# Side-chain changes in a nanobody directed at FP2501

A surface that mixes charged and hydrophobic side chains poses a chemical problem: a binder must cover the apolar groups without leaving their polar neighbours short of water or hydrogen-bond partners. The UPF0102 protein FP2501 from *Flavobacterium psychrophilum* presents such a surface, with phenylalanine and leucine lying among acidic residues and lysines on a helical face beside a strand.

The target sequence is: MAEHNDLGKFGEDLSVEFLQKKGYSILETNWTFQKAEIDIIAQKENILVIVEVKTRSSIDFGSPQDFVKPAKIQLLVKAVNEYVISNDLDLEIRFDIIAVYKERKEFKIEHFEDAFYHF

The starting nanobody is: QWQLVESGGGLVQAGGSLRLSCTASGFTSGNTSMGWYRQTAGNEREWVALILWSGLTNYADSVKGRFTISRDNAKNTVYLQMNSLKPEDTAVYYCTAYPLNIEEGIYETYWGQGTPVTVSS

Here is the predicted structure of the unmutated complex.
């Protein structure tokens, strides 16, 4: 867990910078509520954006929908509701995925906006 | 093209300190995240520290609390202050830079030549 944490931190840091350069404000990183952890909470205009970051070396069959399991989605929804209530926010909520692919001399960021819904 | 030149490496006794410097040319360092990696003999390069273009910093667990990354944008220079050095910190230290092509979503990695650090017991 701790040793793997260093690679995850790097991918998350690159994702934070990517979002900032795309005009997002970063509100929280690694925000937790009970058993849920949200990698990045960001805002752009009137949209609160909940971002899950996944770092991968390669993927043959990975689609955005496969990055976040239904049980994880339920936890994320619960956490974001608490965040919204606790901070008295009146924002539209959007769930994004950022995939970070490490290749020899590059890190490729794929940002999937509105990657999943909850109802 | 980006060029990164490290300096400040050398031999130091355990418990001592060194400050590494990395001067960048061919870009404005304040707009690019930069960092440090290290490589011990027979091993893969290991991440050490990162400073984002915004100024936020992050560290590998093995060096947290002992190493500090900082930058001086006027000099296009990034520093790694290494305190309380251990023999396990012996490695070649590489400066890195991560320019982002925002349209492609690609961070390229540029490496310096490396500066050796030896910590004797």
């Amino acid at each position: 867990m701790a040793e793997h944490n260093d690679l995850g931190k790097f991918g998350e840091d690159l994702s934070v910078e990517f979002l900032q350069k795309k005009g997002y404000s970063i509100l929280e990183t690694n925000w937790t509520f009970q058993k849920a952890e949200i990698d990045i909470i960001a805002q752009k205009e009137n949209i609160l954006v909940i971002v899950e970051v996944k770092t991968r070396s390669s993927i043959d069959f990975g689609s955005p929908q496969d990055f976040v399991k239904p049980a994880k989605i339920q936890l994320l929804v619960k956490a974001v509701n608490e965040y919204v209530i606790s901070n008295d926010l009146d924002l539209e909520i959007r769930f994004d995925i950022i995939a970070v692919y490490k290749e020899r001399k590059e890190f490729k960021i794929e940002h999937f906006e509105d990657a999943f819904y909850h109802f | 093209q980006w060029q990164l030149v490290e300096s400040g490496g050398g031999l130091v006794q355990a418990g001592g300190s060194l400050r590494l410097s990395c001067t960048a040319s061919g870009f404005t360092s304040g707009n690019t995240s930069m960092g440090w990696y290290r490589q011990t003999a027979g091993n893969e390069r290991e991440w050490v520290a990162l400073i984002l273009w915004s100024g936020l910093t992050n560290y590998a667990d093995s060096v947290k609390g002992r190493f500090t990354i900082s930058r001086d944008n006027a000099k296009n220079t990034v520093y790694l202050q290494m305190n309380s050095l251990k023999p396990e910190d012996t490695a070649v230290y590489y400066c890195t830079a991560y320019p982002l092509n925002i349209e492609e979503g690609i961070y390229e990695t540029y490496w310096g030549q490396g500066t050796p650090v030896t910590v004797s017991s």

All structures and effects on binding described here come from structure prediction, and none from experiment. Residues are numbered sequentially along each chain, without an antibody numbering scheme.

In the starting model, the binder's CDR1 and CDR2 loops lie against the target helix, while CDR3 touches the helix and pairs its backbone with the strand at target Phe107 and Ile109. Each mutant is made from, and compared with, the current lead, which is initially the starting nanobody.

## Tyr107Asn

Asparagine replaces binder Tyr107, a CDR3 residue that rests against target Leu14, Glu17 and Ile109 and hydrogen-bonds to Glu17 and the backbone of Leu14 and Phe18. The change is computed to be strongly unfavorable. No reliable binding geometry emerges, probably because a short amide cannot fill the space between helix and strand.

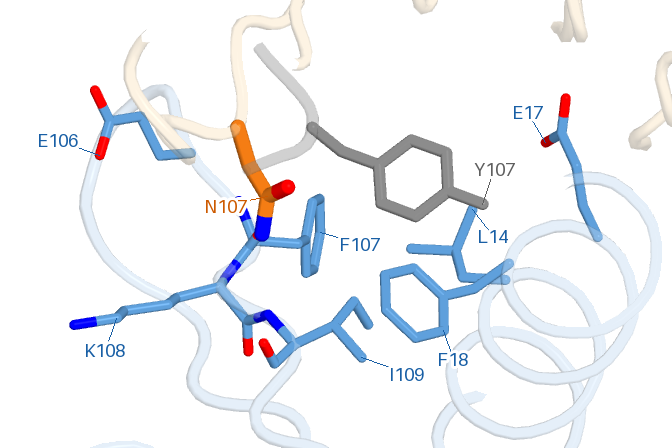
Tyr107Asn is overlaid on the earlier pose, with the old side chain gray, the new one orange, and target residues including Leu14, Glu17 and Ile109 blue. Dashes in these pictures mark polar contacts in a single prediction; the discussion ignores those that don't recur across predictions.

## Ile102Glu

Binder Ile102 in CDR3 touches target Phe18 and Lys22. Glutamate here is computed to be unfavorable, and the binder's placement becomes uncertain. Although it could in principle pair with the lysine, a carboxylate is likely a poor cover for the phenylalanine ring.

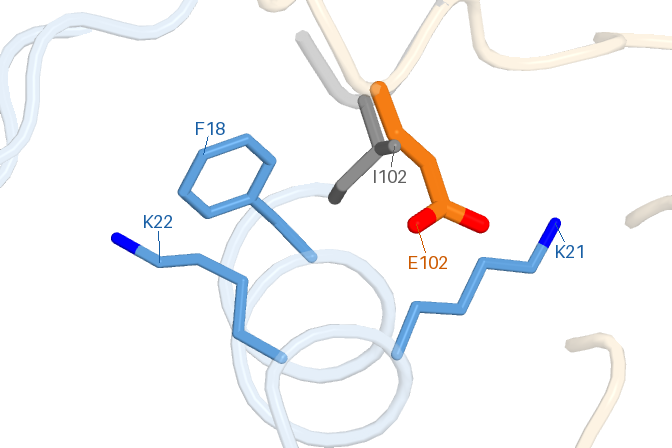
Ile102Glu is shown with target Phe18, Lys21 and Lys22.

## Ile106Glu

This mutant puts glutamate in place of binder Ile106, which leans from CDR3 onto target Glu106. The computed effect is unfavorable. The new residue keeps that contact but brings like charges together, while binder Asp61 gains a hydrogen bond to target Asn5. Losing an apolar, β-branched residue suited to strand pairing may matter more than the charge.

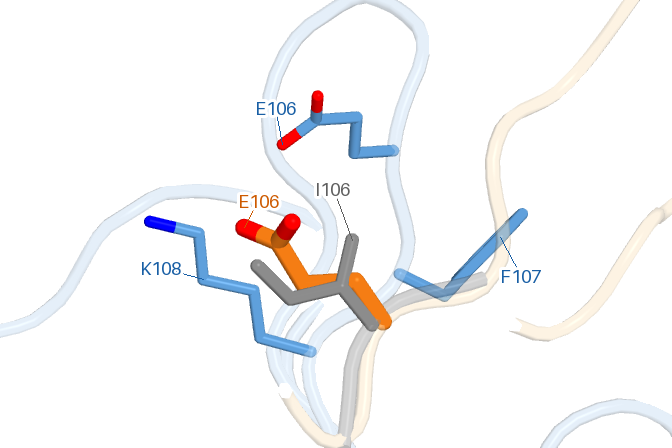
Ile106Glu appears beside target Glu106, Phe107 and Lys108.

## Tyr98Ala

Binder Tyr98 in CDR3 lies against target Phe10. Truncation to alanine is computed to be highly unfavorable and leaves no dependable model of the complex. A methyl group presumably cannot replace the broad contact between two aromatic rings.

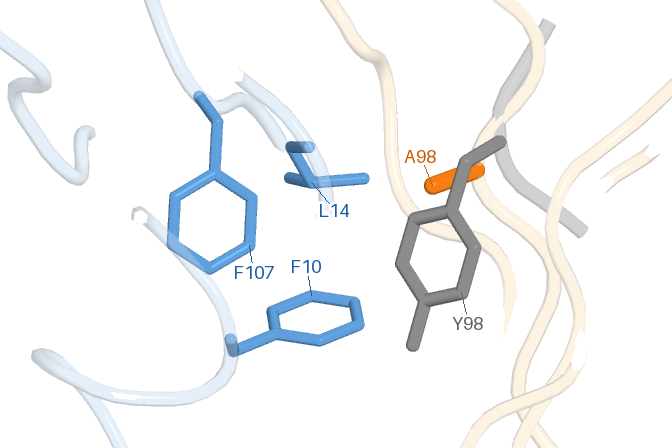
Tyr98Ala is drawn with target Phe10, Leu14 and Phe107.

## Ile106Gln

Binder Ile106, the neighbour of target Glu106, now becomes glutamine. This is computed to be strongly unfavorable, with no well-defined pose. Since the neutral amide fares worse than glutamate, repulsion alone cannot explain this position. Both changes remove isoleucine's apolar, branched shape, but the contacts do not explain the difference between them.

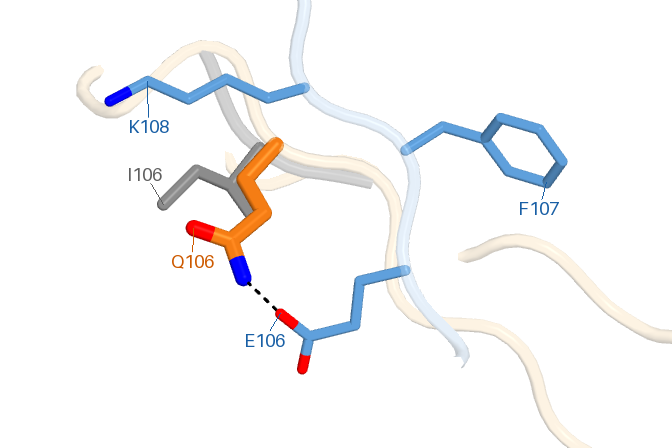
Ile106Gln is shown near target Glu106, Phe107 and Lys108.

## Trp53Ser

In CDR2, binder Trp53 rests on target Glu17 and Lys21. Its replacement by serine is computed to be favorable, and this mutant becomes the current lead. Ser53 hydrogen-bonds to target Glu17 through both backbone and side chain, although binder Thr109 loses a hydrogen bond to the backbone of target Lys105. A small hydroxyl plausibly satisfies the carboxylate better than a bulky ring pressed against it.

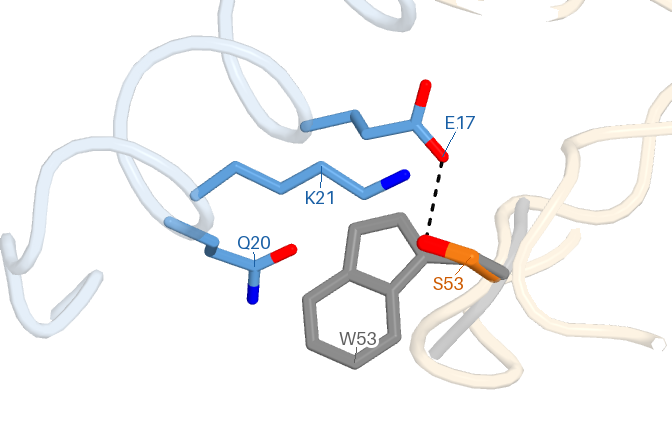
Trp53Ser appears with target Glu17, Gln20 and Lys21.

## Leu50Trp/Ser53Ala/Leu56Phe/Tyr107His

Three CDR2 changes accompany histidine at binder position 107, between helix and strand. Beforehand, binder Leu50 covers target Phe10 and Asp13, Ser53 bonds to target Glu17, and Leu56 grazes target Val16. The combination is computed to be very unfavorable and cannot be placed reliably. Crowding, loss of the serine hydroxyl or the more polar ring could each contribute.

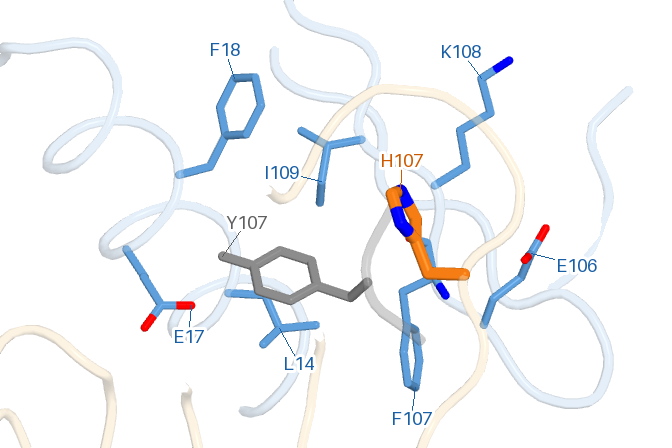
Tyr107His is overlaid on the earlier pose among target Leu14, Glu17, Phe18 and Ile109.

## Gly105Tyr/Ile106Glu/Tyr107Val/Glu108His

These changes span the CDR3 segment where binder Gly105 and Tyr107 pair with the target strand, Ile106 touches target Glu106, and Glu108 makes only marginal contact. Together they are computed to be strongly unfavorable.

The backbone pairing survives. Binder Tyr105 reaches target Phe18 and Ile109, binder Glu106 forms a salt bridge with target Lys108 while lying near the like-charged target Glu106, and binder His108 hydrogen-bonds to that target glutamate. However, Val107 loses the tyrosine's side-chain contacts, and binder Trp47 leaves target Phe10. The gains apparently fail to offset these losses, though no single change can be blamed.

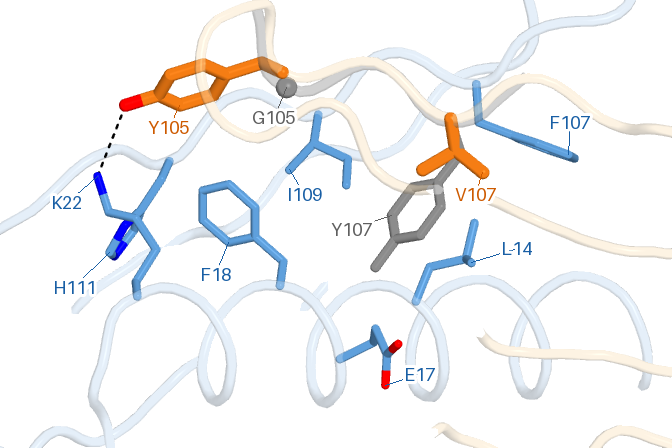
Tyr107Val and Gly105Tyr are drawn with target Leu14, Glu17, Phe18 and Ile109.

## Tyr107Arg

Arginine takes the place of binder Tyr107 between target Leu14, Glu17 and Ile109. The computed result is highly unfavorable, and no trustworthy pose remains. Despite the nearby glutamate, this partly hydrophobic space seems ill suited to a flexible, charged side chain.

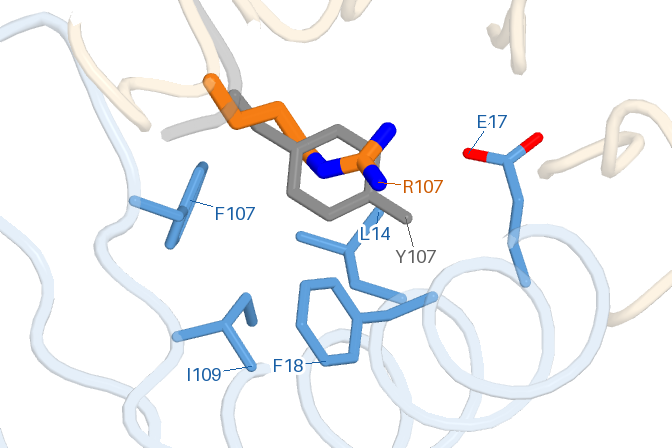
Tyr107Arg is overlaid on the earlier pose beside target Leu14, Glu17, Phe18 and Ile109.

## Leu100Asp

Binder Leu100 in CDR3 covers target Phe18. Aspartate is computed to be very unfavorable here, leaving the binding geometry unresolved. The likely cost is twofold: hydrophobic contact disappears, and a carboxylate must shed water to approach the ring.

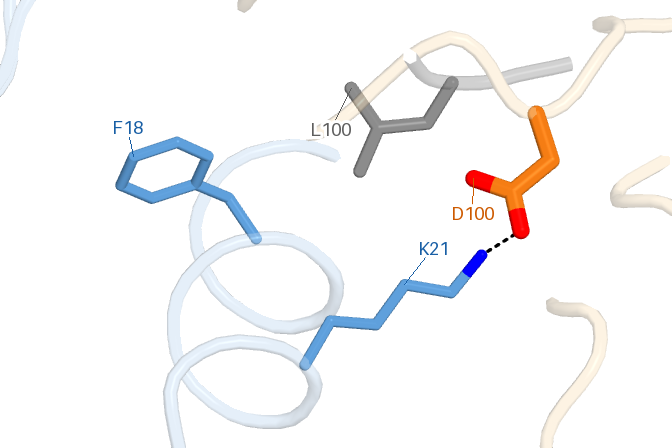
Leu100Asp is shown with target Phe18 and Lys21.

## Asn58Trp

Binder Asn58 in CDR2 touches and hydrogen-bonds to target Asp13. Exchanging it for tryptophan is computed to be strongly unfavorable. The complex is no longer modelled with confidence, perhaps because the large indole cannot fit where the compact amide meets the carboxylate.

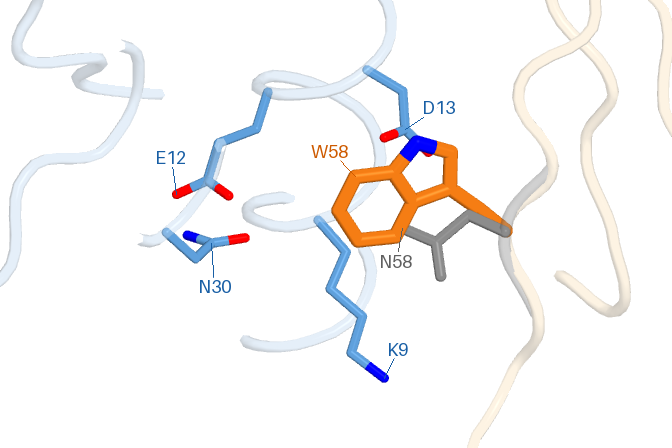
Asn58Trp is overlaid on the earlier pose near target Lys9, Glu12 and Asp13.

## Asn31Gln/Ser33Arg/Ser53Arg/Asn58Trp

This mutant enlarges four hydrogen-bonding residues in CDR1 and CDR2. The backbone of binder Asn31 engages target Lys21, both serines engage target Glu17, and Asn58 engages target Asp13. The set is computed to be highly unfavorable and yields no credible pose. Asn58Trp is already damaging alone, so the effect of the other changes cannot be separated.

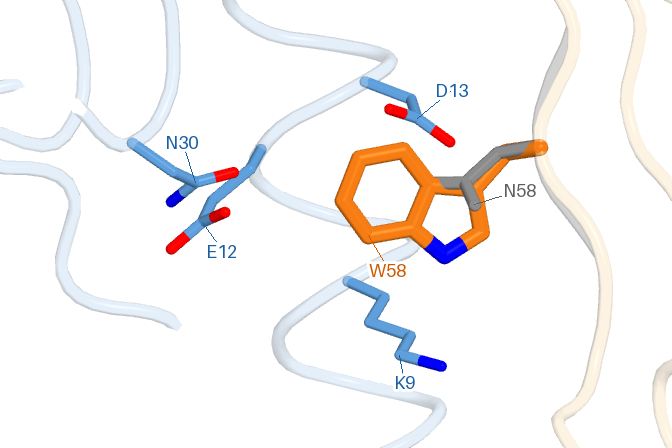
Asn58Trp from this mutant is overlaid on the earlier pose with target Lys9, Glu12 and Asp13.

## Tyr59Phe/Tyr98Leu/Leu100Gly/Gly105Lys

In the current lead, Tyr59 brushes target Lys9, Tyr98 and Leu100 cover target Phe10 and Phe18 respectively, and Gly105 pairs with the backbone of target Ile109. Changing all four is computed to be very unfavorable, with no settled placement. Reduced cover for both target rings is a plausible cause, though it is not isolated here.

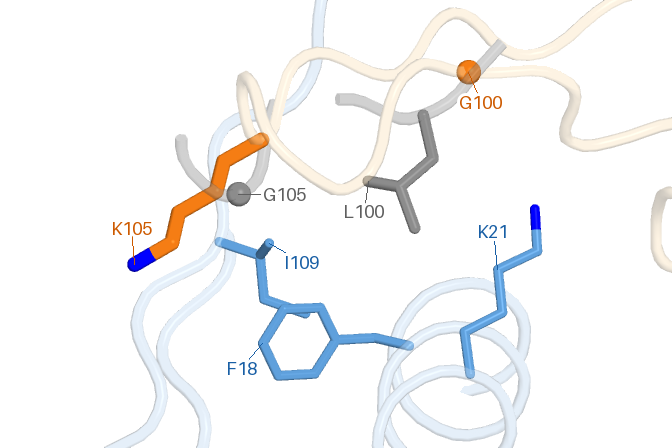
Gly105Lys and Leu100Gly appear with target Phe18, Lys21 and Ile109.

## Tyr107Phe

This change removes only the hydroxyl of binder Tyr107, which hydrogen-bonds to target Glu17 and the helix backbone. It is computed to be favorable and joins Ser53 in the current lead.

The ring retains its contacts with target Leu14, Glu17 and Ile109 and adds Phe18, while the backbone still pairs with target Phe107. Elsewhere, binder Leu100 reaches target Lys21, Ile106 reaches target Lys108, and the Tyr59 backbone bonds to target Lys9. The ring thus seems to be the useful feature, whereas the hydroxyl's bonds may not repay the cost of burying it.

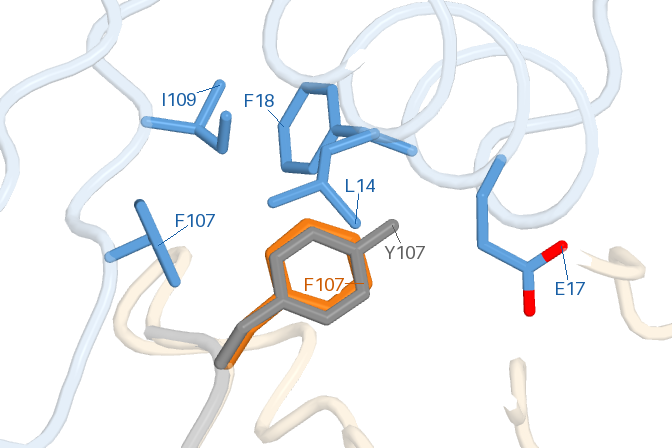
Tyr107Phe is drawn among target Leu14, Glu17, Phe18, Phe107 and Ile109.

## Asn31Asp

Binder Asn31 in CDR1 hydrogen-bonds through its backbone to target Lys21. Aspartate is computed to be essentially neutral, and the current lead keeps asparagine. The bond persists, as expected of a main-chain interaction, but no salt bridge appears, and binder Tyr59 loses its bond to target Lys9.

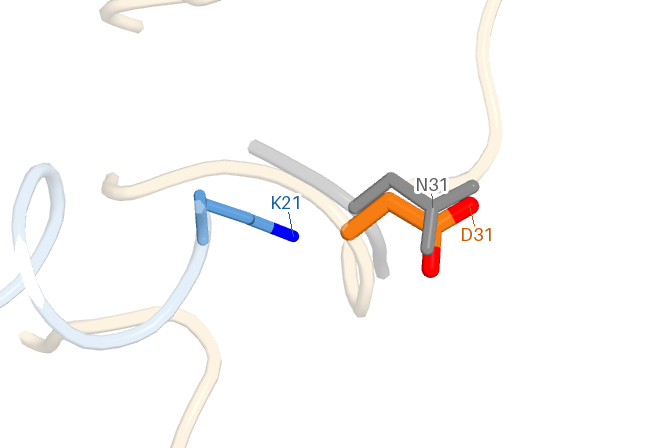
Asn31Asp is shown beside target Lys21.

## Ser53Lys

Lysine replaces binder Ser53, a hydrogen-bond partner of target Glu17. The change is computed to be strongly unfavorable. The bonds to the glutamate vanish, the new amine lies near target Lys21, and binder Asn31 loses its bond to that lysine. Repulsion probably compounds the loss of a short, well-placed donor.

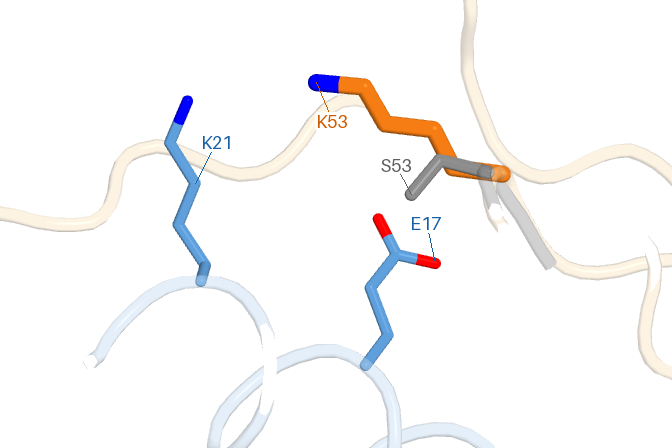
Ser53Lys appears with target Glu17 and Lys21.

## Thr32Ser/Ser33Ile/Leu56Met/Glu108Ser

Binder Ser33 hydrogen-bonds to target Glu17, whereas the other three residues make only glancing contact: Thr32 with target Glu17, Leu56 with target Val16 and Gln20, and Glu108 with target Lys105 and Glu106. The combined changes are computed to be favorable, and all four enter the current lead.

Ile33 now lies against target Leu14 and Glu17, and Met56 against target Val16, while both new serines stay peripheral. Binder Asn58 loses its packing against target Asp13, and Asp61 its salt bridge to target Lys9. Added apolar contact and removal of an acid near target Glu106 may both help, but the credit belongs to the set.

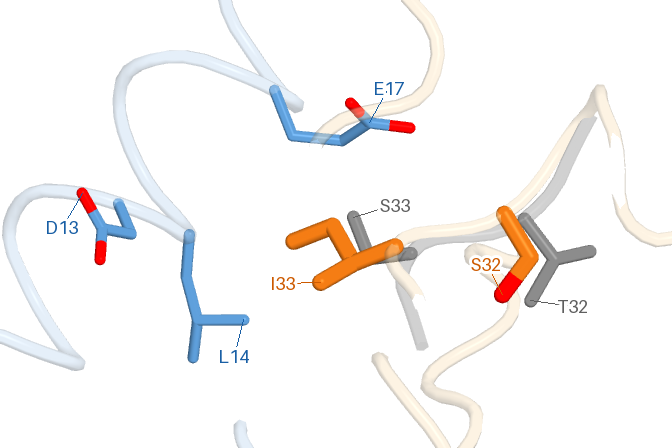
Ser33Ile and Thr32Ser are drawn with target Asp13, Leu14 and Glu17.

## Leu50Phe/Ser53Thr/Ser54Lys/Phe107Leu

Before these changes, binder Leu50 touches target Phe10 and Asp13, Ser53 and Ser54 bond to target Glu17 and Gln20 respectively, and binder Phe107 bridges helix and strand. The mutant is computed to be highly unfavorable.

Phe50 and Thr53 preserve their predecessors' contacts, but Lys54 merely rests against target Gln20. Leu107 keeps target Leu14 and meets target Phe10 and Phe107, giving up Glu17, Phe18 and Ile109. CDR3 also loses contacts with target Lys21 and Lys108. The missing ring and hydrogen bond are reasonable suspects, although neither is tested alone.

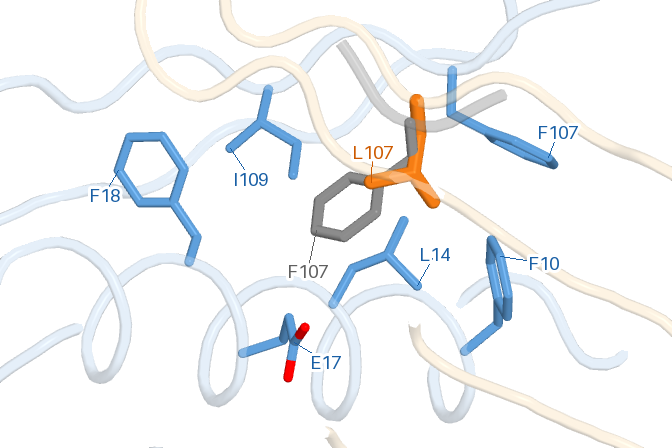
Binder Phe107Leu is shown with target Phe10, Leu14, Glu17, Phe18, Phe107 and Ile109.

## Tyr98Thr

Threonine replaces binder Tyr98 against target Phe10, a change computed to be strongly unfavorable. Thr98 still touches the ring, as Ile33 now does, and binder Trp47 and Asn58 gain hydrogen bonds to target Asp6 and Lys9. Meanwhile, binder Asn31, Ser54 and Met56 lose their respective contacts with target Lys21, Gln20 and Val16. The smaller residue may let the binder tilt toward the start of the helix, consistent with the need for bulk suggested by alanine.

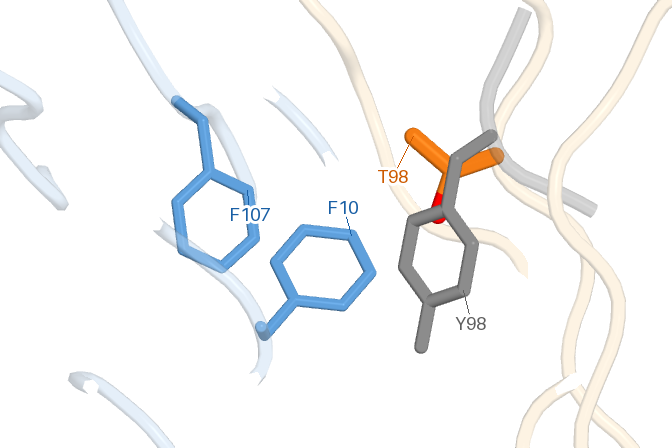
Tyr98Thr appears beside target Phe10 and Phe107.

## Thr32Ser/Ser33Ile/Trp53Ser/Leu56Met/Tyr107Phe/Glu108Ser

The best design overall carries these six changes. It is computed to be far more favorable than the starting nanobody, and its interface is modelled with confidence.

Its sequence is: QWQLVESGGGLVQAGGSLRLSCTASGFTSGNSIMGWYRQTAGNEREWVALILSSGMTNYADSVKGRFTISRDNAKNTVYLQMNSLKPEDTAVYYCTAYPLNIEEGIFSTYWGQGTPVTVSS

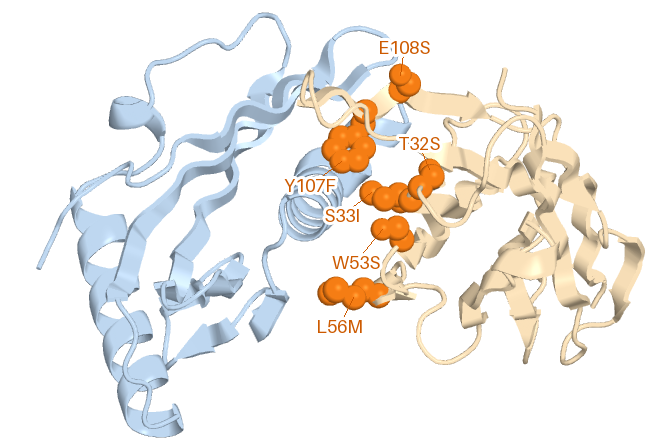
The final complex is shown with the target pale blue, the binder pale orange, and side chains that differ from the start as orange spheres.

The predictions favor a binder whose CDR3 pairs with the target strand and lays hydrophobic side chains on the helix. Binder position 107 does best with phenylalanine, which spans target Leu14, Glu17, Phe18 and Ile109. Position 98 favors a large aromatic residue against target Phe10, positions 100 and 102 favor aliphatic residues over target Phe18, and position 106 favors isoleucine along the strand.

In CDR2, the models favor compact hydrogen-bonding residues: Ser53 for target Glu17, Asn58 for target Asp13 and, less certainly, Ser54 for target Gln20. Binder Ile33 and Met56 extend the apolar contact, though their support comes only from a combined mutant.

The predictions argue against shrinking the aromatic residues at binder positions 98 and 107, placing charges against target Phe18, or putting bulky residues at binder positions 53 and 58. Despite the target's many charges, no added charge improves the computed outcome, and the favored binder relies on fitted apolar surfaces bordered by short, neutral hydrogen-bond partners.